Interviewer: The target is a very short patch repair endonuclease from Burkholderiales, possibly just one domain of it, and the binder is a nanobody.

The target sequence is MDKVSREKRSEVMRAVRSRDTKPELVVRRTAYALGFRFRVNVKDLPGRPDLAIKSRKKAIFIHGCFWHRHQNCKRSTLPRSNQAYWAKKFAENIKRDELTMATYRSMGWEPLVIWECELADREALSERIKLYLTF

The starting nanobody is DVQLQASGGGSVQAGGSLRLSCVASQNVSNLDLMGWYRQVPGSQRERVALIYNDRKSLAGSVEGRFTISRDNAKNSIYLQMNNLKPEDSAVYYCRAISRGSYWGQGTQVTVSS

In silico complex, binder last:
């Protein structure tokens, strides 16, 4: 049996080691450990999801709570200075996120959004990813 | 964190129906994965039904008899259980999965033959 994916697995593991503190690496490592195989940073899908499995119509977005304005979240702070700049930047991000999700729904997909503040409980994260990818 | 309160259990004869309710302390539209599990003494909790946005999944043993639904205005999910069988007797728990795994207190369902 040819292990063509061995080279891809090695590439994924090297990327994981070089960025192992970042939220996207935590999610990738979790999905990989569960036995899923996926593409990362998928350019030809709306919004370039962090992880996707096209055959299952599954896409995962990992949102920074500050940048994407996670509601009722302590990490979604409001800067004290340059408030006009930040208000515009946040509005642009929110609108882009809404348009992206609407595009997926028009394709018959329902993406999963994982917020950076939702990574601490690794068992809950693993269960959530498993249930989503097999739903 | 999320507080969940399950209710609606009780005793019924085989073939009967019950509707379980689970009220969340926050808007259920903000909880991606919610569902119902059940447990008989001495066993692990088993998954009965899941809801993710508008998508629903039922365990094979209850498919066609149970229905899961969500009411965002009441911050609730429901489990409609029809054609109940003695093997459906268990403590039923609602669950939410987001930043953590949150469980409601159980509600007993007892089905007599």
């Amino acid at each position: 049996m040819d292990k063509v994916s061995r080279e891809k697995r090695s590439e994924v593991m090297r990327a994981v080691r070089s960025r192992d503190t970042k939220p996207e690496l935590v999610v990738r490592r979790t999905a990989y450990a569960l036995g899923f195989r996926f593409r990362v940073n998928v350019k030809d899908l709306p919004g370039r999801p962090d992880l996707a499995i096209k055959s299952r119509k599954k896409a995962i977005f990992i949102h920074g709570c500050f940048w994407h304005r996670h509601q009722n979240c302590k990490r979604s702070t409001l800067p004290r200075s340059n408030q006009a700049y930040w208000a515009k930047k946040f509005a642009e991000n929110i609108k882009r996120d809404e348009l992206t999700m609407a595009t997926y729904r028009s394709m018959g997909w329902e993406p999963l959004v994982i917020w950076e503040c939702e990574l601490a409980d690794r068992e809950a994260l693993s269960e959530r990813i498993k249930l989503y990818l097999t739903f | 964190d999320v507080q969940l309160q399950a209710s609606g259990g009780g005793s019924v004869q085989a073939g009967g129906s019950l509707r379980l309710s689970c009220v969340a302390s926050q808007n259920v539209s903000n909880l991606d994965l919610m569902g119902w599990y059940r447990q008989v003494p001495g066993s692990q909790r088993e998954r009965v039904a899941l809801i993710y946005n508008d998508r629903k999944s039922l365990a094979g043993s209850v498919e066609g008899r149970f229905t899961i639904s969500r009411d965002n205005a009441k911050n609730s999910i429901y489990l409609q259980m029809n054609n109940l069988k003695p093997e459906d007797s268990a403590v039923y728990y609602c669950r939410a999965i987001s930043r953590g795994s949150y469980w409601g207190q159980g509600t007993q369902v007892t089905v007599s033959s």

Where is the site?

Designer: It lies near the target's C-terminus, taking in Gly108 through Val113, Glu118, the helix carrying Glu127, Arg128, Leu131 and Tyr132, and finally Phe135. Numbering is sequential along each chain, rather than by an antibody scheme. All structures and outcomes here are computed predictions, not measurements.

Interviewer: Take Y52W+R99P. The binder's Tyr52, in CDR2, rests against the target's Glu110, Tyr132 and Phe135 and hydrogen-bonds to the Pro111 backbone. Arg99, in CDR3, touches the target's Glu118. What happens?

Designer: Predicted affinity decreases. Trp52 reaches Leu112 but lacks the hydrogen bond, and Pro99 still meets Glu118. The binder's Leu33 and Leu50 lose touch with Arg128 and Leu131, respectively. Either the bulkier ring or the rigid proline could be responsible.

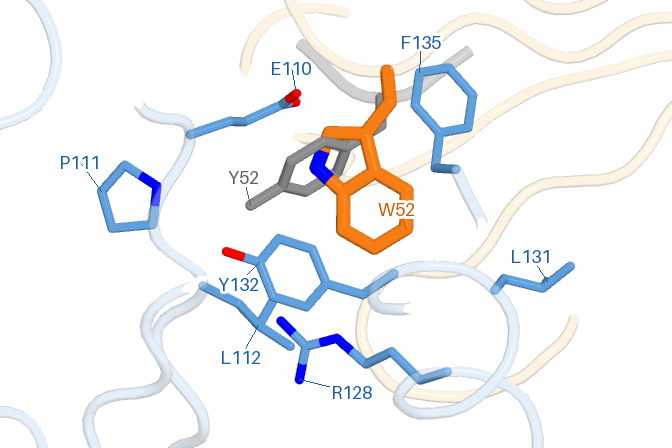
Y52W near the target's Glu110, Pro111, Tyr132 and Phe135, with the old side chain gray, the new one orange and target residues blue. These views use one predicted model apiece and draw its polar contacts as dashes; the discussion ignores those that don't recur across predictions.

Interviewer: What about Y52K, replacing that same tyrosine alone?

Designer: It ranks about the same and is not kept. Lys52 retains the tyrosine's contacts, including the backbone hydrogen bond, and adds Leu112. Its long hydrocarbon stem can probably stand in for the ring.

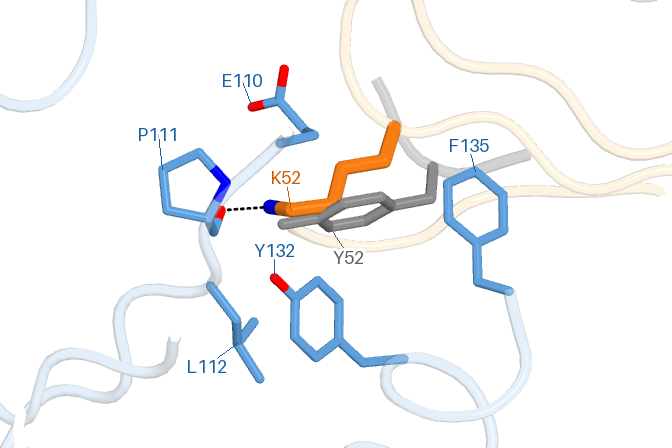
Y52K with the target's Glu110, Pro111, Leu112, Tyr132 and Phe135.

Interviewer: And R99A, shortening the arginine beside the target's Glu118?

Designer: This variant outperforms the start in silico and becomes the working design. Ala99 still touches Glu118, while the binder's Arg47 gains contact with Leu131 and Leu33 loses it. The arginine had no salt bridge with Glu118, so removing its long, flexible side chain may cost little and help the loop settle.

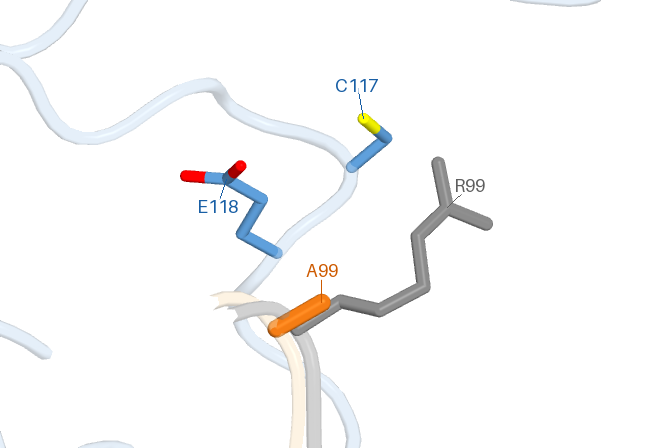
R99A beside the target's Cys117 and Glu118.

Interviewer: In that design, the binder's Arg55 hydrogen-bonds to the target's Gly108 backbone and lies against Phe135. What does R55T+A99N do?

Designer: It ranks far worse, and the complex cannot be modelled with confidence. Threonine is probably too short to do the arginine's job, but Asn99 may share the blame.

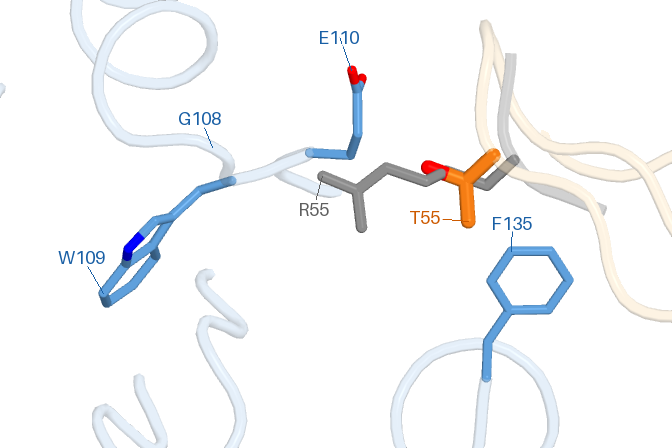
R55T with the target's Gly108, Trp109, Glu110 and Phe135.

Interviewer: Suppose Arg55 alone changes, through R55Y, putting a ring next to Gly108 and Phe135?

Designer: Predicted affinity decreases sharply, again with no reliable placement of the binder. Replacing this residue is therefore enough to unsettle the model. I infer that arginine's flexible reach and hydrogen-bonding tip matter more than bulk.

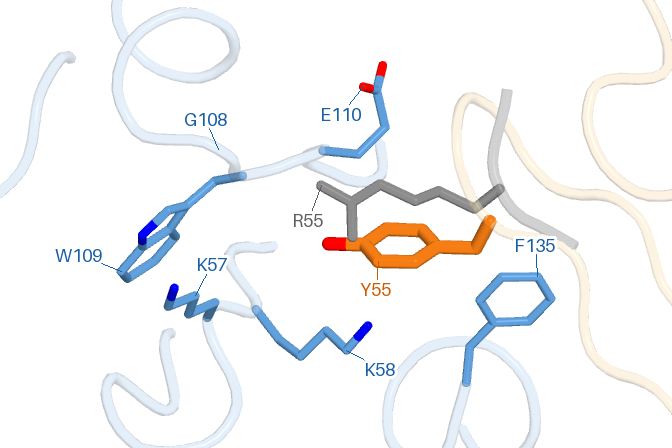
R55Y laid onto the working design's pose, near the target's Gly108, Glu110 and Phe135.

Interviewer: The binder's Leu33, in CDR1, contacts the target's Arg128 and Phe135. How does L33M fare?

Designer: Its ranking is essentially unchanged, so leucine stays. Met33 touches Leu131 and Tyr132 instead, apparently trading one patch of nonpolar contact for a comparable one.

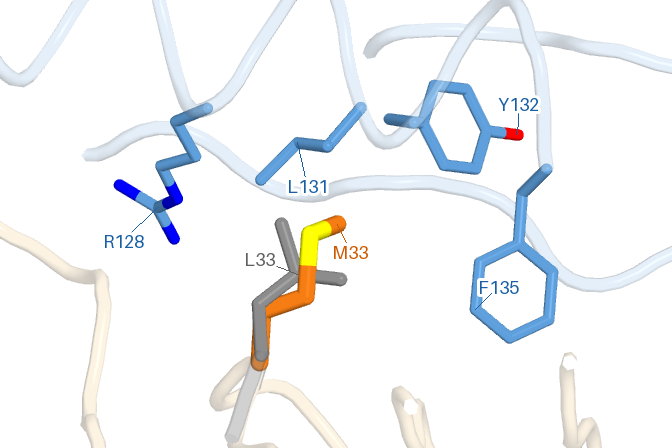
L33M among the target's Arg128, Leu131, Tyr132 and Phe135.

Interviewer: The binder's Tyr52 now touches Leu112 as well as its original partners. What about Y52N?

Designer: That underperforms in silico by a wide margin. Asn52 keeps only Phe135, losing Glu110, Leu112, Tyr132 and the bond to Pro111. Lysine was tolerated, so the likely problem is that asparagine is too short and offers too little hydrocarbon surface.

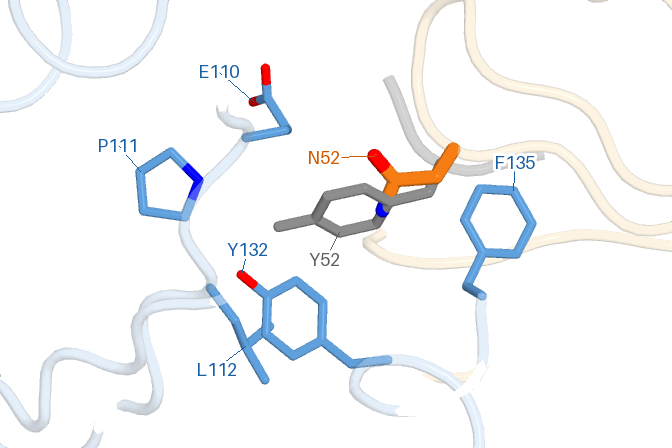
Y52N with the target's Glu110, Pro111, Leu112, Tyr132 and Phe135.

Interviewer: The binder's Asp32 forms a salt bridge with the target's Arg128. What happens with D32L?

Designer: The variant ranks worse. Leu32 finds no lasting partner on the target. It is similar in size to aspartate but uncharged, so the missing salt bridge is the probable cause.

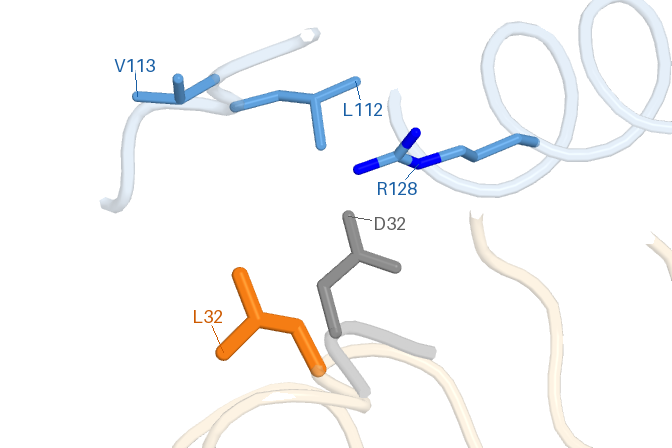
D32L near the target's Leu112, Val113 and Arg128.

Interviewer: The binder's Ile97, in CDR3, also leans on Arg128. How about I97H?

Designer: There is a large decrease in predicted affinity, and the binder's position becomes uncertain. That leaves no contacts to interpret, though a flat, polar ring may fit poorly where a branched nonpolar side chain meets the helix.

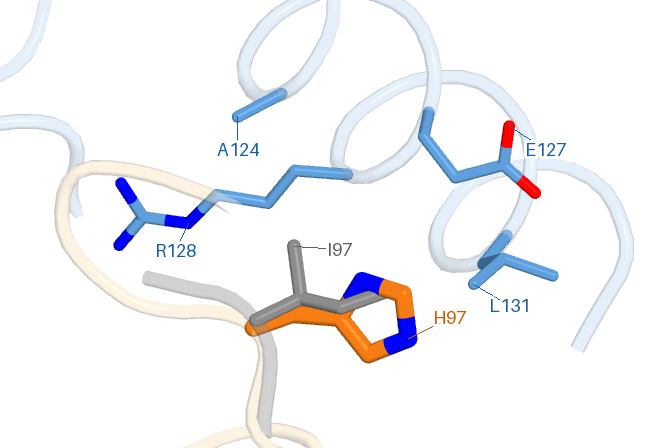
I97H laid onto the working design's pose, by the target's Ala124, Glu127, Arg128 and Leu131.

Interviewer: Consider N53D+S98G. The binder's Asn53 touches and hydrogen-bonds to the target's Glu110, while Ser98 only grazes Arg128.

Designer: The pair underperforms in silico. Asp53 forms a salt bridge with the target's Arg105, but loses the hydrogen bond and puts a negative charge beside Glu110. Gly98 remains marginal to the interface. Repulsion is a plausible cause, although this variant cannot separate the two replacements.

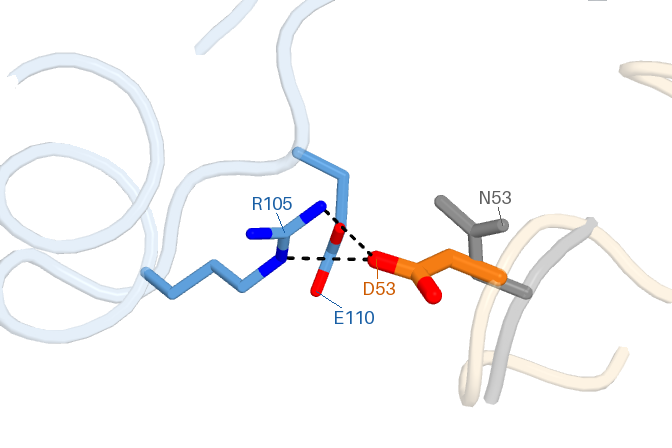
N53D with the target's Arg105 and Glu110.

Interviewer: What about L33F+L50W? The binder's Leu33 meets Arg128 and Phe135, and its Leu50 meets Leu131 and Phe135.

Designer: Predicted affinity holds roughly steady, and neither replacement is kept. Phe33 contacts Leu131, Tyr132 and Phe135, while Trp50 touches only Leu131. The larger rings seem to redistribute contact over this hydrophobic patch without improving it.

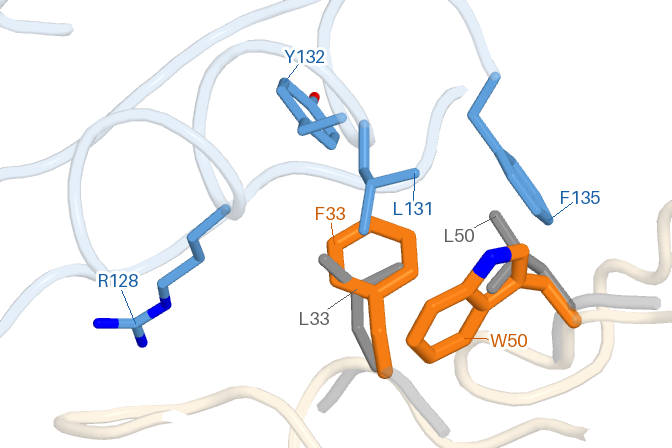
L33F+L50W against the target's Arg128, Leu131, Tyr132 and Phe135.

Interviewer: The binder's Lys56 just brushes the target's Phe135. Does K56T matter?

Designer: It ranks level with the working design, which stays as it is. Thr56 is equally peripheral, which probably explains why length and charge make little difference here.

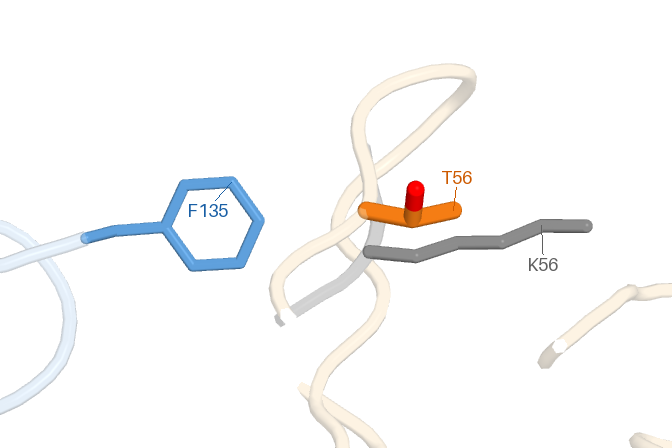
K56T near the target's Phe135.

Interviewer: And L50P, at the leucine lying against the target's Leu131 and Phe135?

Designer: Predicted affinity decreases. Pro50 keeps Phe135 but not Leu131, and the binder's Leu33 slips off Phe135. Proline covers less surface and cannot donate a backbone hydrogen bond, so it may also distort the start of CDR2.

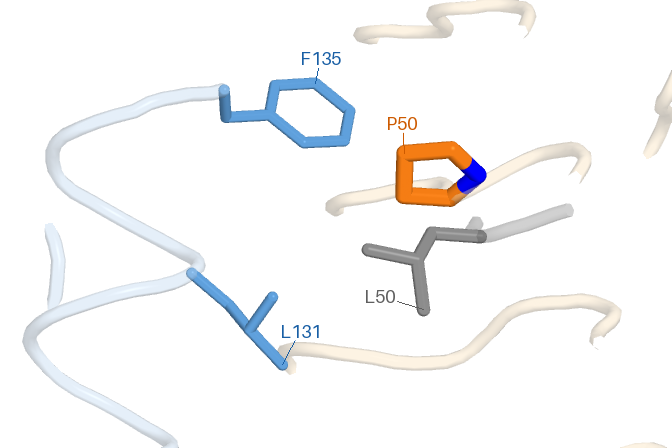
L50P with the target's Leu131 and Phe135.

Interviewer: The binder's Gly100 makes only glancing contact with the target's Asp121 and Ala124. What does G100W do?

Designer: It ranks worse, even though Trp100 settles against Ala120 and Asp121 and the binder's Ile97 gains Glu127. The contacts don't explain the result. Perhaps the loop needs glycine's backbone freedom.

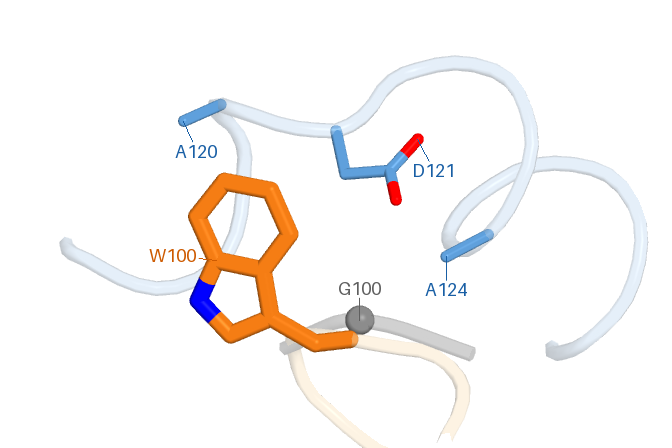
G100W beside the target's Ala120, Asp121 and Ala124.

Interviewer: What about N53D by itself, at the asparagine bonded to the target's Glu110?

Designer: Predicted affinity decreases steeply. Asp53 sits by Glu110 without the hydrogen bond, and the binder's Tyr52 loses Leu112. This isolates aspartate as harmful, probably because the two carboxylates repel. The Arg105 salt bridge is absent this time, which may be why the penalty exceeds that of N53D+S98G.

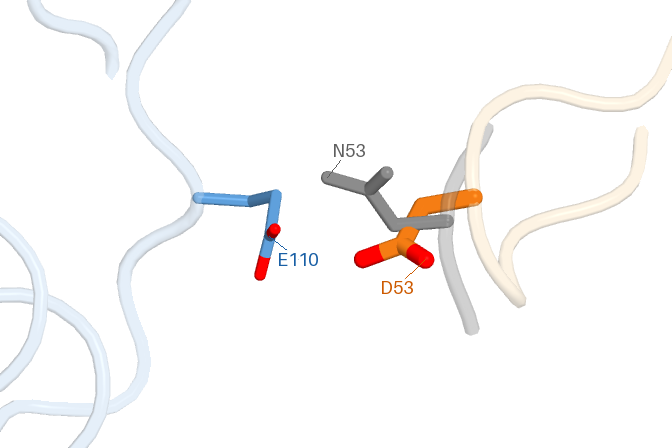
N53D next to the target's Glu110.

Interviewer: Take Y52F. The binder's tyrosine contacts Glu110, Leu112, Tyr132 and Phe135, with its hydrogen bond to Pro111.

Designer: This one ranks better and joins R99A in the working design. Phe52 keeps all those neighbours and nestles against Pro111 instead of bonding to it. The hydrogen bond is evidently dispensable. A plain ring may suit this largely nonpolar spot because it has no hydroxyl to strip of water.

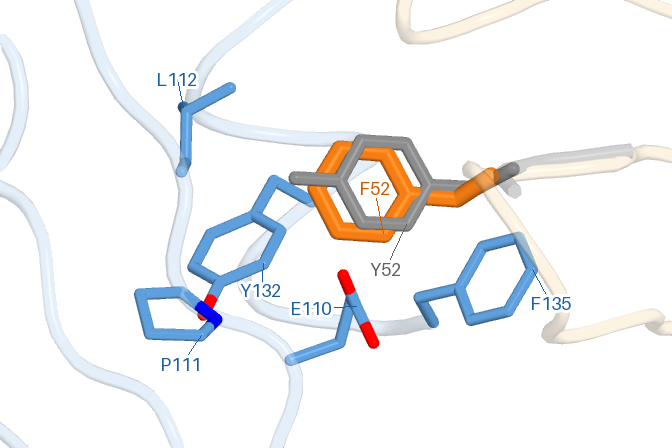
Y52F among the target's Glu110, Pro111, Leu112, Tyr132 and Phe135.

Interviewer: On that background, how does D32M fare, where the binder's aspartate pairs with Arg128?

Designer: It underperforms in silico. Like leucine, methionine makes no consistent contact with the target. Both results suggest that the negative charge is what counts here.

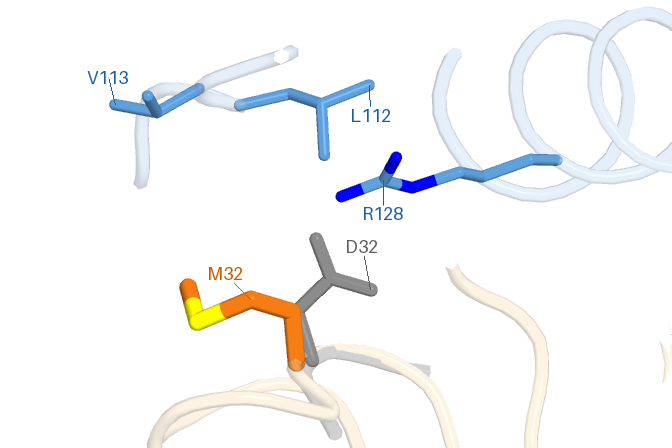
D32M near the target's Leu112, Val113 and Arg128.

Interviewer: And I97V+S101I? The binder's Ile97 rests on Arg128, and its Ser101 skims Asp121 and Ala124.

Designer: Predicted affinity increases, and both replacements are carried forward. Val97 contacts Glu127, Arg128 and Leu131, while Ile101 lies along Glu123, Ala124 and Glu127. The binder's Asp32 also gains Leu112, and Leu33 gains Leu131 and Tyr132. CDR3 seems to fit the helix more closely, since even charged residues offer hydrocarbon stems to lean on. Neither replacement can be credited alone.

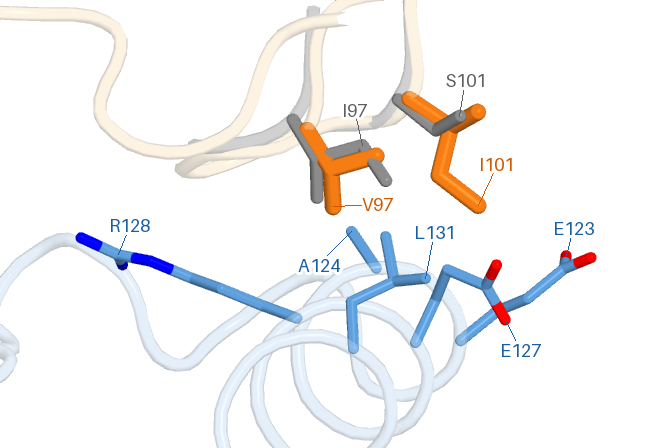
I97V+S101I along the target's Glu123, Ala124, Glu127, Arg128 and Leu131.

Interviewer: Which design is best overall?

Designer: The one carrying Y52F+I97V+R99A+S101I. It ranks far better than the start, and its interface is predicted with confidence.

Its sequence is DVQLQASGGGSVQAGGSLRLSCVASQNVSNLDLMGWYRQVPGSQRERVALIFNDRKSLAGSVEGRFTISRDNAKNSIYLQMNNLKPEDSAVYYCRAVSAGIYWGQGTQVTVSS

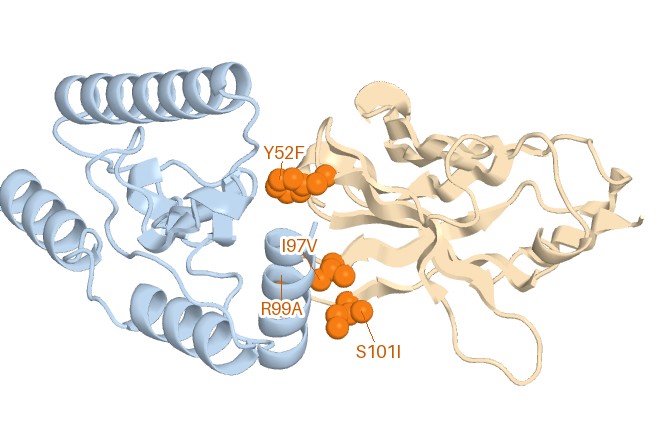
The whole final complex, with the target pale blue, the binder pale orange and the side chains that differ from the start as orange spheres.

Interviewer: So what does this target want from a binder?

Designer: The predictions favor nonpolar contact bordered by well-matched polar partners. Binder position 52 needs enough reach to span the target's Pro111, Leu112, Tyr132 and Phe135, and phenylalanine does best among the residues tried. Leu33 and Leu50 cover the patch around Leu131 and Phe135, with no evident gain from larger rings. In CDR3, the models prefer a small residue at 99, glycine at 100, and branched nonpolar side chains at 97 and 101, judged as a pair.

Around that, they favor keeping the binder's Asp32 for Arg128, Asn53 for Glu110 and Arg55 for the Gly108 backbone. The binder's Arg95 also forms a salt bridge with Glu127, though no variant tests it. The predictions argue against a short polar residue at 52, a negative charge at 53, and uncharged hydrophobic residues at 32, as well as proline at 50, tyrosine at 55, histidine at 97 and tryptophan at 100.